Biochemist: The target is ureidoglycolate lyase from Azorhizobium, or possibly one domain of it. The binder is a 72-residue minibinder. Here are the two chains.
Target sequence: MSATITMKAEPLTAERFAAYGEVLTHAGDGRRHYVERAFETTDPAARPTMWINRILHPAPAAPILIDQVERHPHSFQTLIPLHAARFFVAVTHSLPDGTPDFDNLRPFVTEPGQGVIYHPNVWHFGFTALDGPNEVVVMIGVTGREDDCIVSVADRRVEVEWDLAAAG
Starting binder sequence: LSPSMRRKRRRQYRRALALIDRRAAEDPGDDRPGHVIFPVPAPDGNPADSEVGVVRYQRGRPPRRVEAPKPR
What does the site look like?

Structural biologist: Its core is a target strand, C149 to V153, flanked by W51, Q68 and E70 on other strands and by loops. The surface is rich in acids: D67, E70, D97, E146, D147 and D155. In the starting design, the binder's first strand pairs with the target strand through backbone H-bonds from H35 and I37. Its helix lays L19 against Q68, V151 and V153, while R22 and R23 form salt bridges with D67 and E70. All of this is computed: the structures are models, and each effect is read from a structure prediction model's interface score, not from an experiment.

Biochemist: H35 sits near the start of the binder's first strand. What does H35D do?

Structural biologist: It scores above the starting design, so D35 is carried forward. H35 rests against the target's D147 and I150; D35 sits against E146 instead, and the backbone H-bonds with C149 and V151 remain. The contacts don't explain the gain, since an acid beside E146 would be expected to cost something.

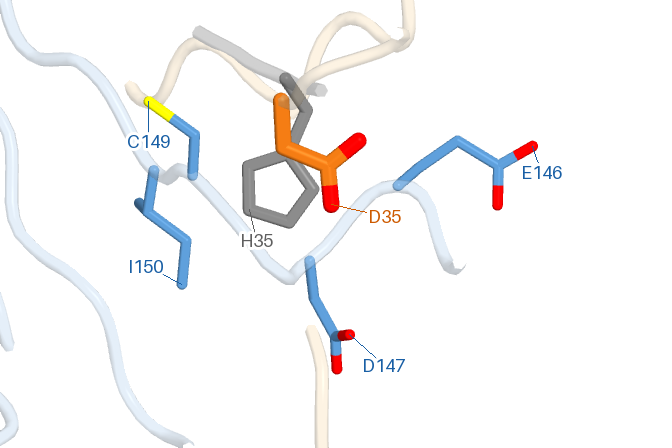
Close-up of H35D, with the old side chain in gray, the new one in orange and the target's E146, D147, C149 and I150 in blue. The close-ups each come from a single predicted structure, whose polar contacts are dashed; the text counts only contacts that most of the models share.

Biochemist: Now four changes together: L19I in the helix, R32V in the loop before the strand, V36P in the strand and V52L in the second strand.

Structural biologist: L19I/R32V/V36P/V52L scores far below the running best and is dropped. Before the changes, L19 covers Q68, V151 and V153, R32 lies on W51, V36 meets V151 and V52 meets D97. Afterwards the model can't place any of the four reliably. Proline generally suits a strand poorly, so V36P may contribute, but nothing here separates the four.

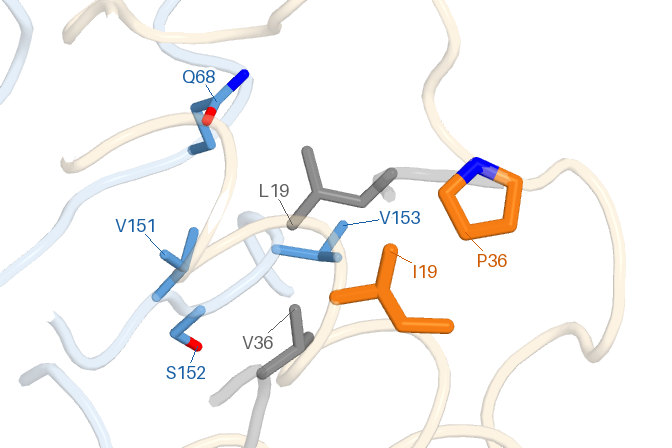
Close-up of L19I and V36P, with the variant laid onto the earlier design's pose, near the target's Q68, V151, S152 and V153.

Biochemist: Back to position 35, where the running best has aspartate. What about D35L?

Structural biologist: That variant is far more likely to bind, by the model, and L35 becomes part of the running best. D35 touches E146 alone; L35 reaches both E146 and D147. It keeps the backbone H-bond with V151 but loses the one with C149, and R32 loosens from W51. A likely reason is that a nonpolar side chain avoids placing a negative charge beside two target acids.

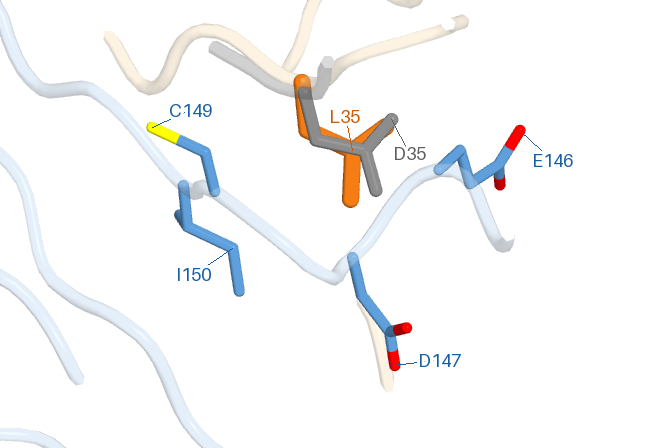
Close-up of D35L with the target's E146, D147, C149 and I150.

Biochemist: R72 is the binder's last residue, in a loop. Try R72H.

Structural biologist: No real difference: it scores level with the running best, which keeps R72. The arginine only grazes D147, and the histidine has no steady contact with the target. Probably there is too little interaction at this end for the swap to matter.

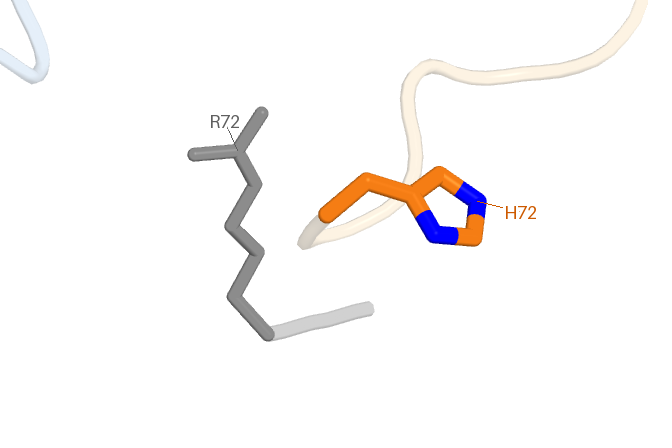
Close-up of R72H, with the old binder laid onto the new pose and no target residue close enough to be drawn.

Biochemist: And R23N, in the helix?

Structural biologist: R23N scores below the running best, so R23 stays. The arginine has an H-bond to Q68 and a salt bridge with E70. The asparagine keeps only a slight touch on Q68. The loss fits the chemistry: asparagine is shorter and uncharged, so it can't replace the salt bridge.

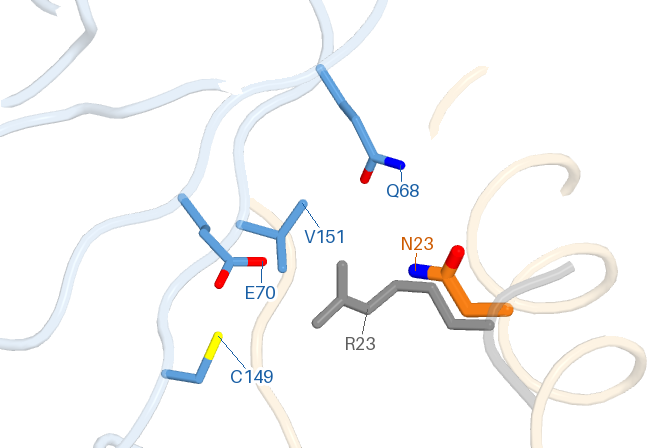
Close-up of R23N with the target's Q68, E70, C149 and V151.

Biochemist: Position 35 again, with a smaller nonpolar residue: L35V.

Structural biologist: The two come out about even, and L35 is kept. V35 still meets E146 and holds the backbone H-bond with V151, but gives up D147. Elsewhere, R15 gains an H-bond to the backbone of A154, while I37 trades I150 for T99. The small loss and these gains may offset each other.

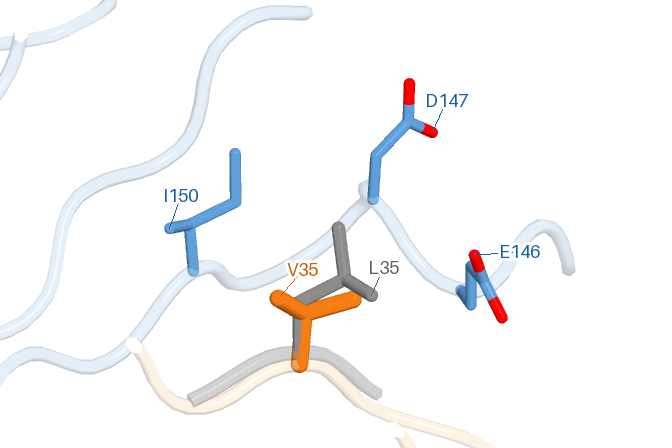
Close-up of L35V with the target's E146, D147 and I150.

Biochemist: P39 closes the first strand. What happens with P39E?

Structural biologist: It is far less likely to bind, by the model, and P39 remains. The proline sits against T99, V153 and D155. The glutamate instead lies close to D97 and D155, and the nearby contact between P41 and D155 disappears. Repulsion between like charges is the probable reason.

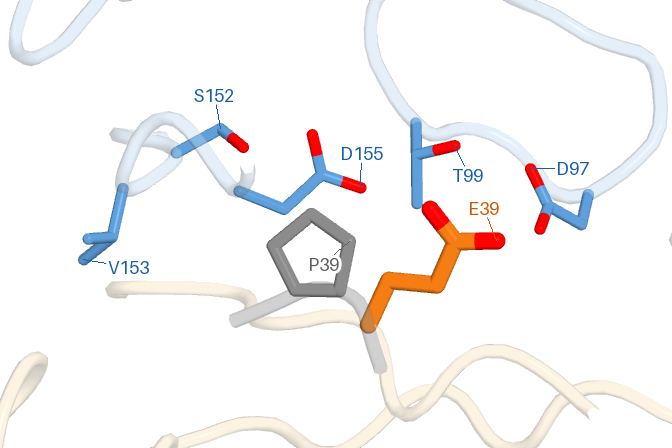
Close-up of P39E with the target's D97, T99, S152, V153 and D155.

Biochemist: R32 sits in the loop leading into that strand. How does R32I do?

Structural biologist: It falls far below the running best and is rejected. The contacts say little about why: R32 only brushes W51 and V142 in the running best, and I32 brushes both plus D148. I37 does lose a backbone H-bond with V153. Removing a positive charge from an acid-rich surface may matter, but that is a tentative reading.

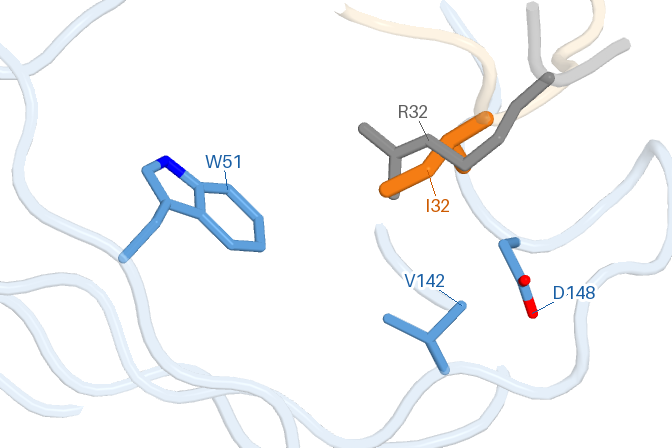
Close-up of R32I with the target's W51, V142 and D148.

Biochemist: Another group: Q12R, A16R and L19A, all in the helix, with F38W in the first strand.

Structural biologist: Q12R/A16R/L19A/F38W scores far below the running best, so none of it is kept. Q12 loses its H-bond to the backbone of A154. A19 holds V153 but no longer covers Q68 or V151. R16 does gain contact with V153, including an H-bond to its backbone, and W38 makes only light contact. The smaller alanine probably leaves part of the surface uncovered, though the four effects can't be separated.

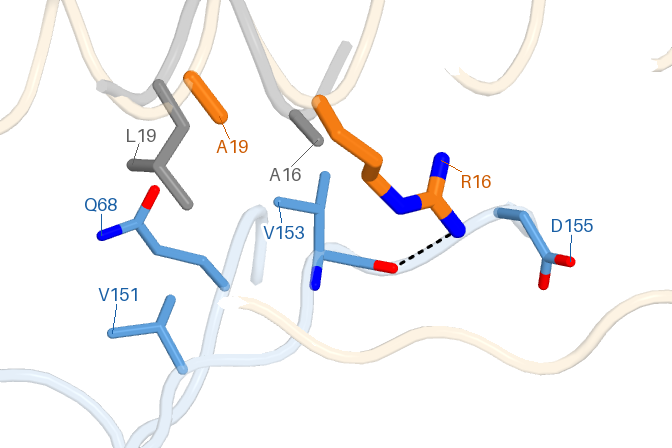
Close-up of L19A and A16R with the target's Q68, V151, V153 and D155.

Biochemist: The end of the chain once more, with R72Q.

Structural biologist: Its score is essentially unchanged, and R72 stays. The arginine's faint contact with D147 goes, and glutamine makes no lasting one. As with histidine, the likely reason is that this residue contributes little to the interface.

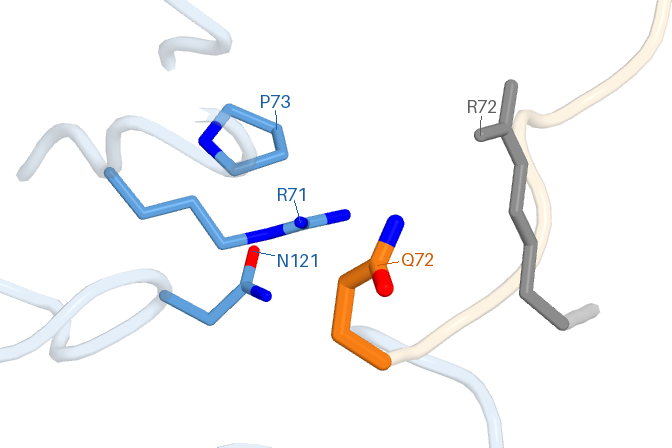
Close-up of R72Q, with the old binder laid onto the new pose, near the target's R71, P73 and N121.

Biochemist: I37 lies in the middle of the first strand. What about I37K?

Structural biologist: I37K does far worse than the running best and is discarded. I37 sits among W123, I150 and S152, with backbone H-bonds to V151 and V153. For K37 the model offers no dependable placement. A charged side chain is probably a poor fit where isoleucine rests against W123 and I150.

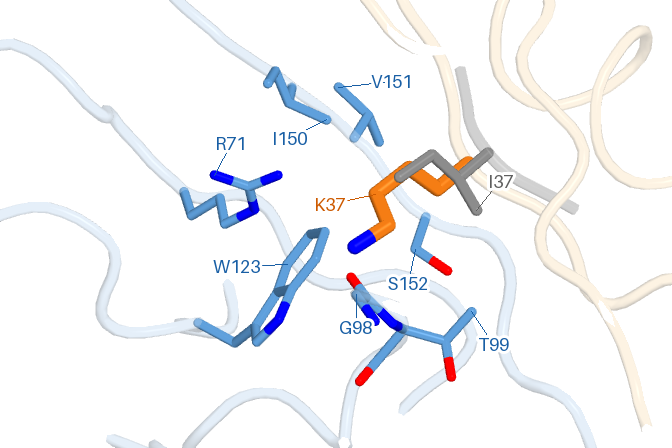
Close-up of I37K, with the variant laid onto the earlier design's pose, near the target's R71, G98, T99, W123, I150, V151 and S152.

Biochemist: Then a group that includes the same position: Q12N and R23I in the helix, P33V in the loop, and I37L.

Structural biologist: By the model, Q12N/R23I/P33V/I37L is far less likely to bind, and the running best stands. It had the Q12 H-bond to the backbone of A154, R23 bound to Q68 and E70, P33 against E146, and I37 in its central place. None of the replacements is placed with confidence. R23I removes the charge that pairs with E70, a plausible part of the loss, but the shares can't be divided.

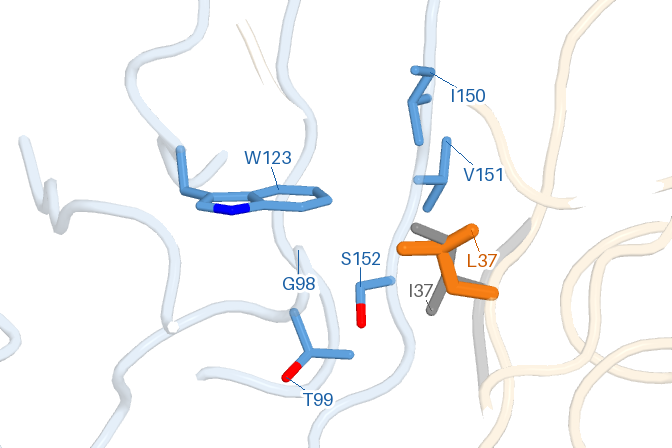
Close-up of I37L with the target's G98, T99, W123, I150, V151 and S152.

Biochemist: Four more together: L19Y in the helix, and G34F, L35I and F38Y along the first strand.

Structural biologist: L19Y/G34F/L35I/F38Y scores above the running best and replaces it. Y19 keeps Q68 and V151 but not V153. F34 now covers C149, which G34 only grazed. I35 holds E146 and D147 and has backbone H-bonds with both C149 and V151. Y38, like F38, has only light contact with V153. R23 loses its H-bond to Q68 but keeps E70. The added aromatic surface at 34 may help, though this group alone can't show it.

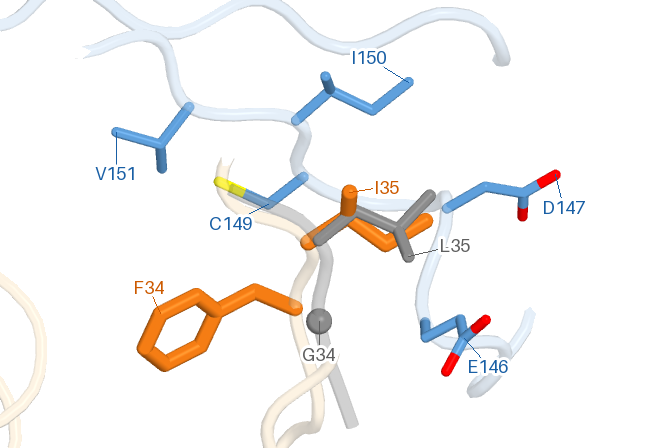
Close-up of L35I and G34F with the target's E146, D147, C149, I150 and V151.

Biochemist: That can be tested by changing one position back: F34G.

Structural biologist: F34G drops far below the running best, so F34 stays. Glycine has no side chain to cover C149 and is left with a slight touch on E146. The Q12 H-bond, the R23 salt bridge and the I35 backbone H-bond with C149 also go. In this background, then, the phenylalanine matters a great deal to the prediction, most likely through the surface it covers.

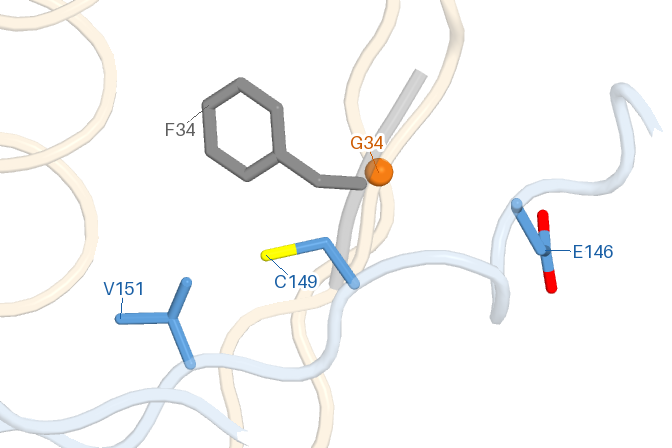
Close-up of F34G with the target's E146, C149 and V151.

Biochemist: In the helix, what does Q12L do on its own?

Structural biologist: It scores below the running best, and Q12 is retained. Q12 makes a side-chain H-bond to the backbone of A154. L12 rests on D155 instead, while P39 loses V153 and P41 loses D155. The likely reason is polarity: leucine's side chain can't form an H-bond.

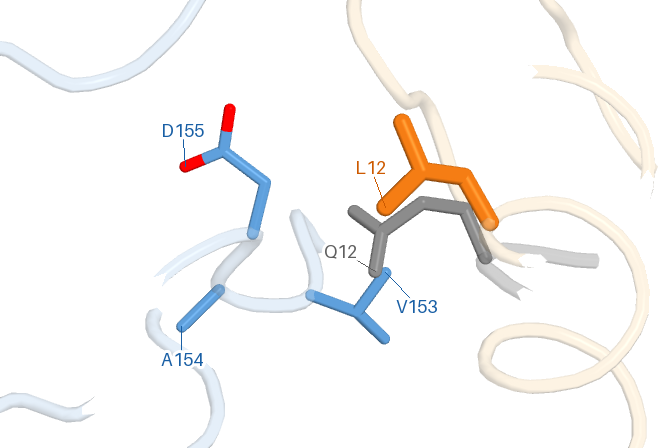
Close-up of Q12L with the target's V153, A154 and D155.

Biochemist: Next, F34R, I35V and Y38F in the first strand, with R56Q in the second.

Structural biologist: F34R/I35V/Y38F/R56Q lands far below the running best and is set aside. R34 only skims E146 and C149, V35 loses D147 and the backbone H-bond with C149, and F38 is as lightly placed as Y38. Q56 still meets E146, now through an H-bond, but the salt bridge is gone. Losing the aromatic cover on C149 is a likely contributor, not a proven one.

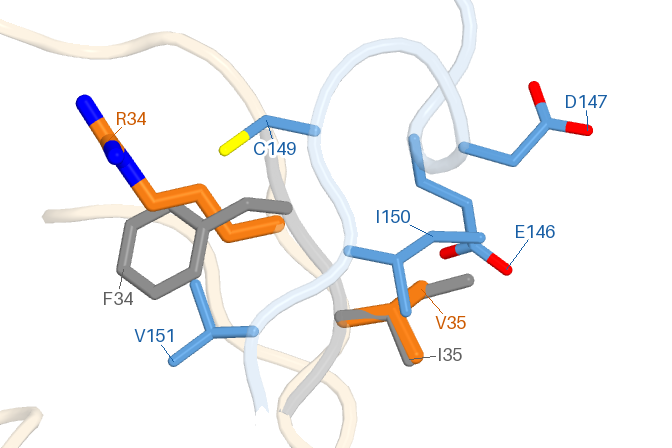
Close-up of I35V and F34R with the target's E146, D147, C149, I150 and V151.

Biochemist: And I35L alone, in the current background?

Structural biologist: I35L is less likely to bind than the running best, by the model, so I35 stays. L35 itself loses nothing: it adds I150 and a backbone H-bond with E146. The losses are elsewhere, in the Q12 H-bond, the I37 backbone H-bond with V153 and the P39 contact with V153. The leucine's different shape may shift the neighbors, but the contacts don't settle it.

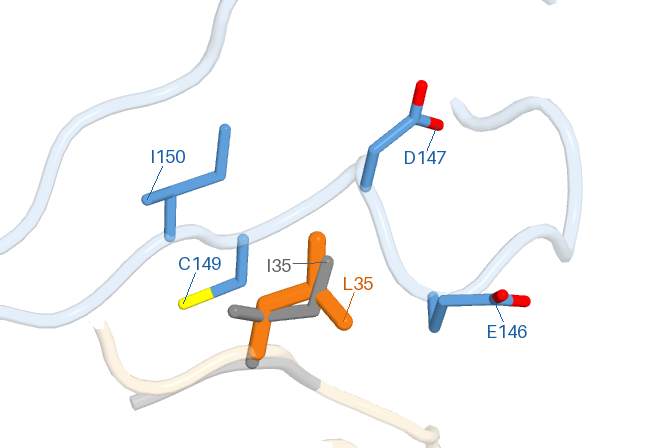
Close-up of I35L with the target's E146, D147, C149 and I150.

Biochemist: Position 34 with an acid: F34D.

Structural biologist: The score falls far below the running best, and F34 is kept. The contact with C149 has no reliable replacement, because the model can't settle on a position for D34. A small, negatively charged side chain probably suits this spot badly, with E146 close by.

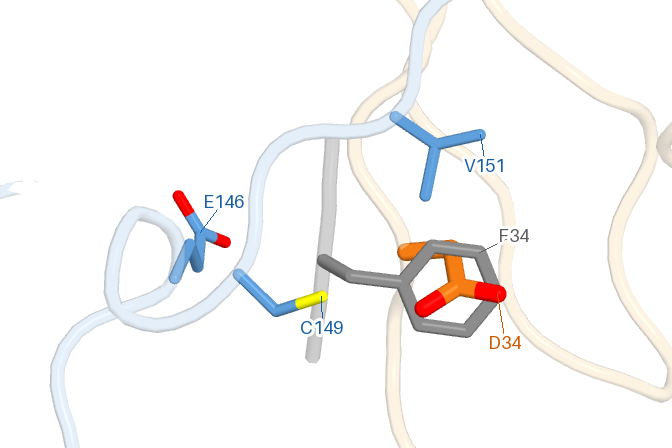
Close-up of F34D with the target's E146, C149 and V151.

Biochemist: One more group: R23I in the helix, with F34V, V36F and Y38W in the first strand.

Structural biologist: R23I/F34V/V36F/Y38W is far less likely to bind, by the model, and is not adopted. The running best has R23 paired with E70, F34 on C149, V36 on V151 and Y38 near V153. No replacement has a trustworthy position. Losing the charge opposite E70 may contribute, but the four changes can't be told apart.

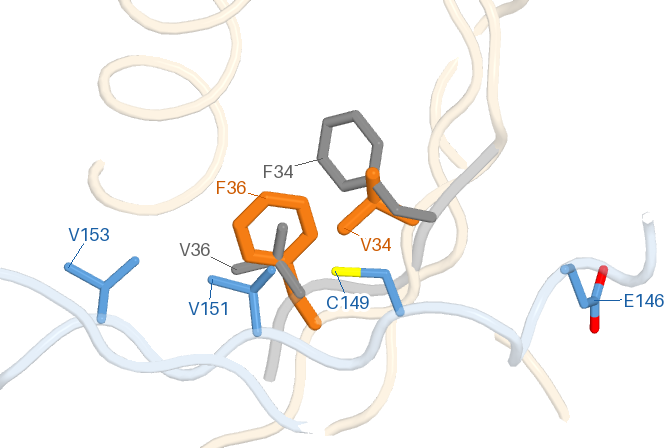
Close-up of F34V and V36F with the target's E146, C149, V151 and V153.

Biochemist: So which design comes out on top?

Structural biologist: The one carrying L19Y/G34F/H35I/F38Y relative to the start. It scores far above the starting design, and its modelled interface is confident. Whether it really binds is unknown.
Final binder sequence: LSPSMRRKRRRQYRRALAYIDRRAAEDPGDDRPFIVIYPVPAPDGNPADSEVGVVRYQRGRPPRRVEAPKPR

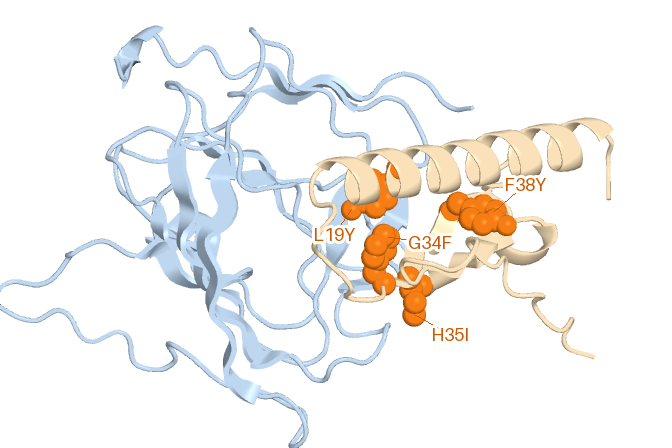
The whole final complex, with the target in pale blue, the binder in pale orange and the side chains that differ from the start as orange spheres.

Biochemist: What does this target want from a binder?

Structural biologist: The predictions favor a strand paired with C149 to V153, carrying nonpolar side chains. Position 34 wants a phenylalanine over C149: glycine and aspartate alone both fare far worse, and arginine and valine appear only in failed groups. Position 35 wants a nonpolar residue, with isoleucine ahead of leucine in the final background. Position 37 favors isoleucine and tolerates lysine very poorly; leucine there was never tested alone.

Around that strand, charge and polarity matter. R23 should stay to pair with E70, and Q12 to reach the backbone of A154. R32 is also worth keeping, though its contacts don't show why. R22 and R56 pair with D67 and E146, but neither was tested alone. Position 19 takes leucine or tyrosine, and which is better remains open. Position 72 appears free to vary.

Above all, avoid adding acids near the target's own: P39E, beside D97 and D155, is the clearest case. The caution is H35D, which scored above histidine before leucine far outscored it, so charge alone doesn't explain every result.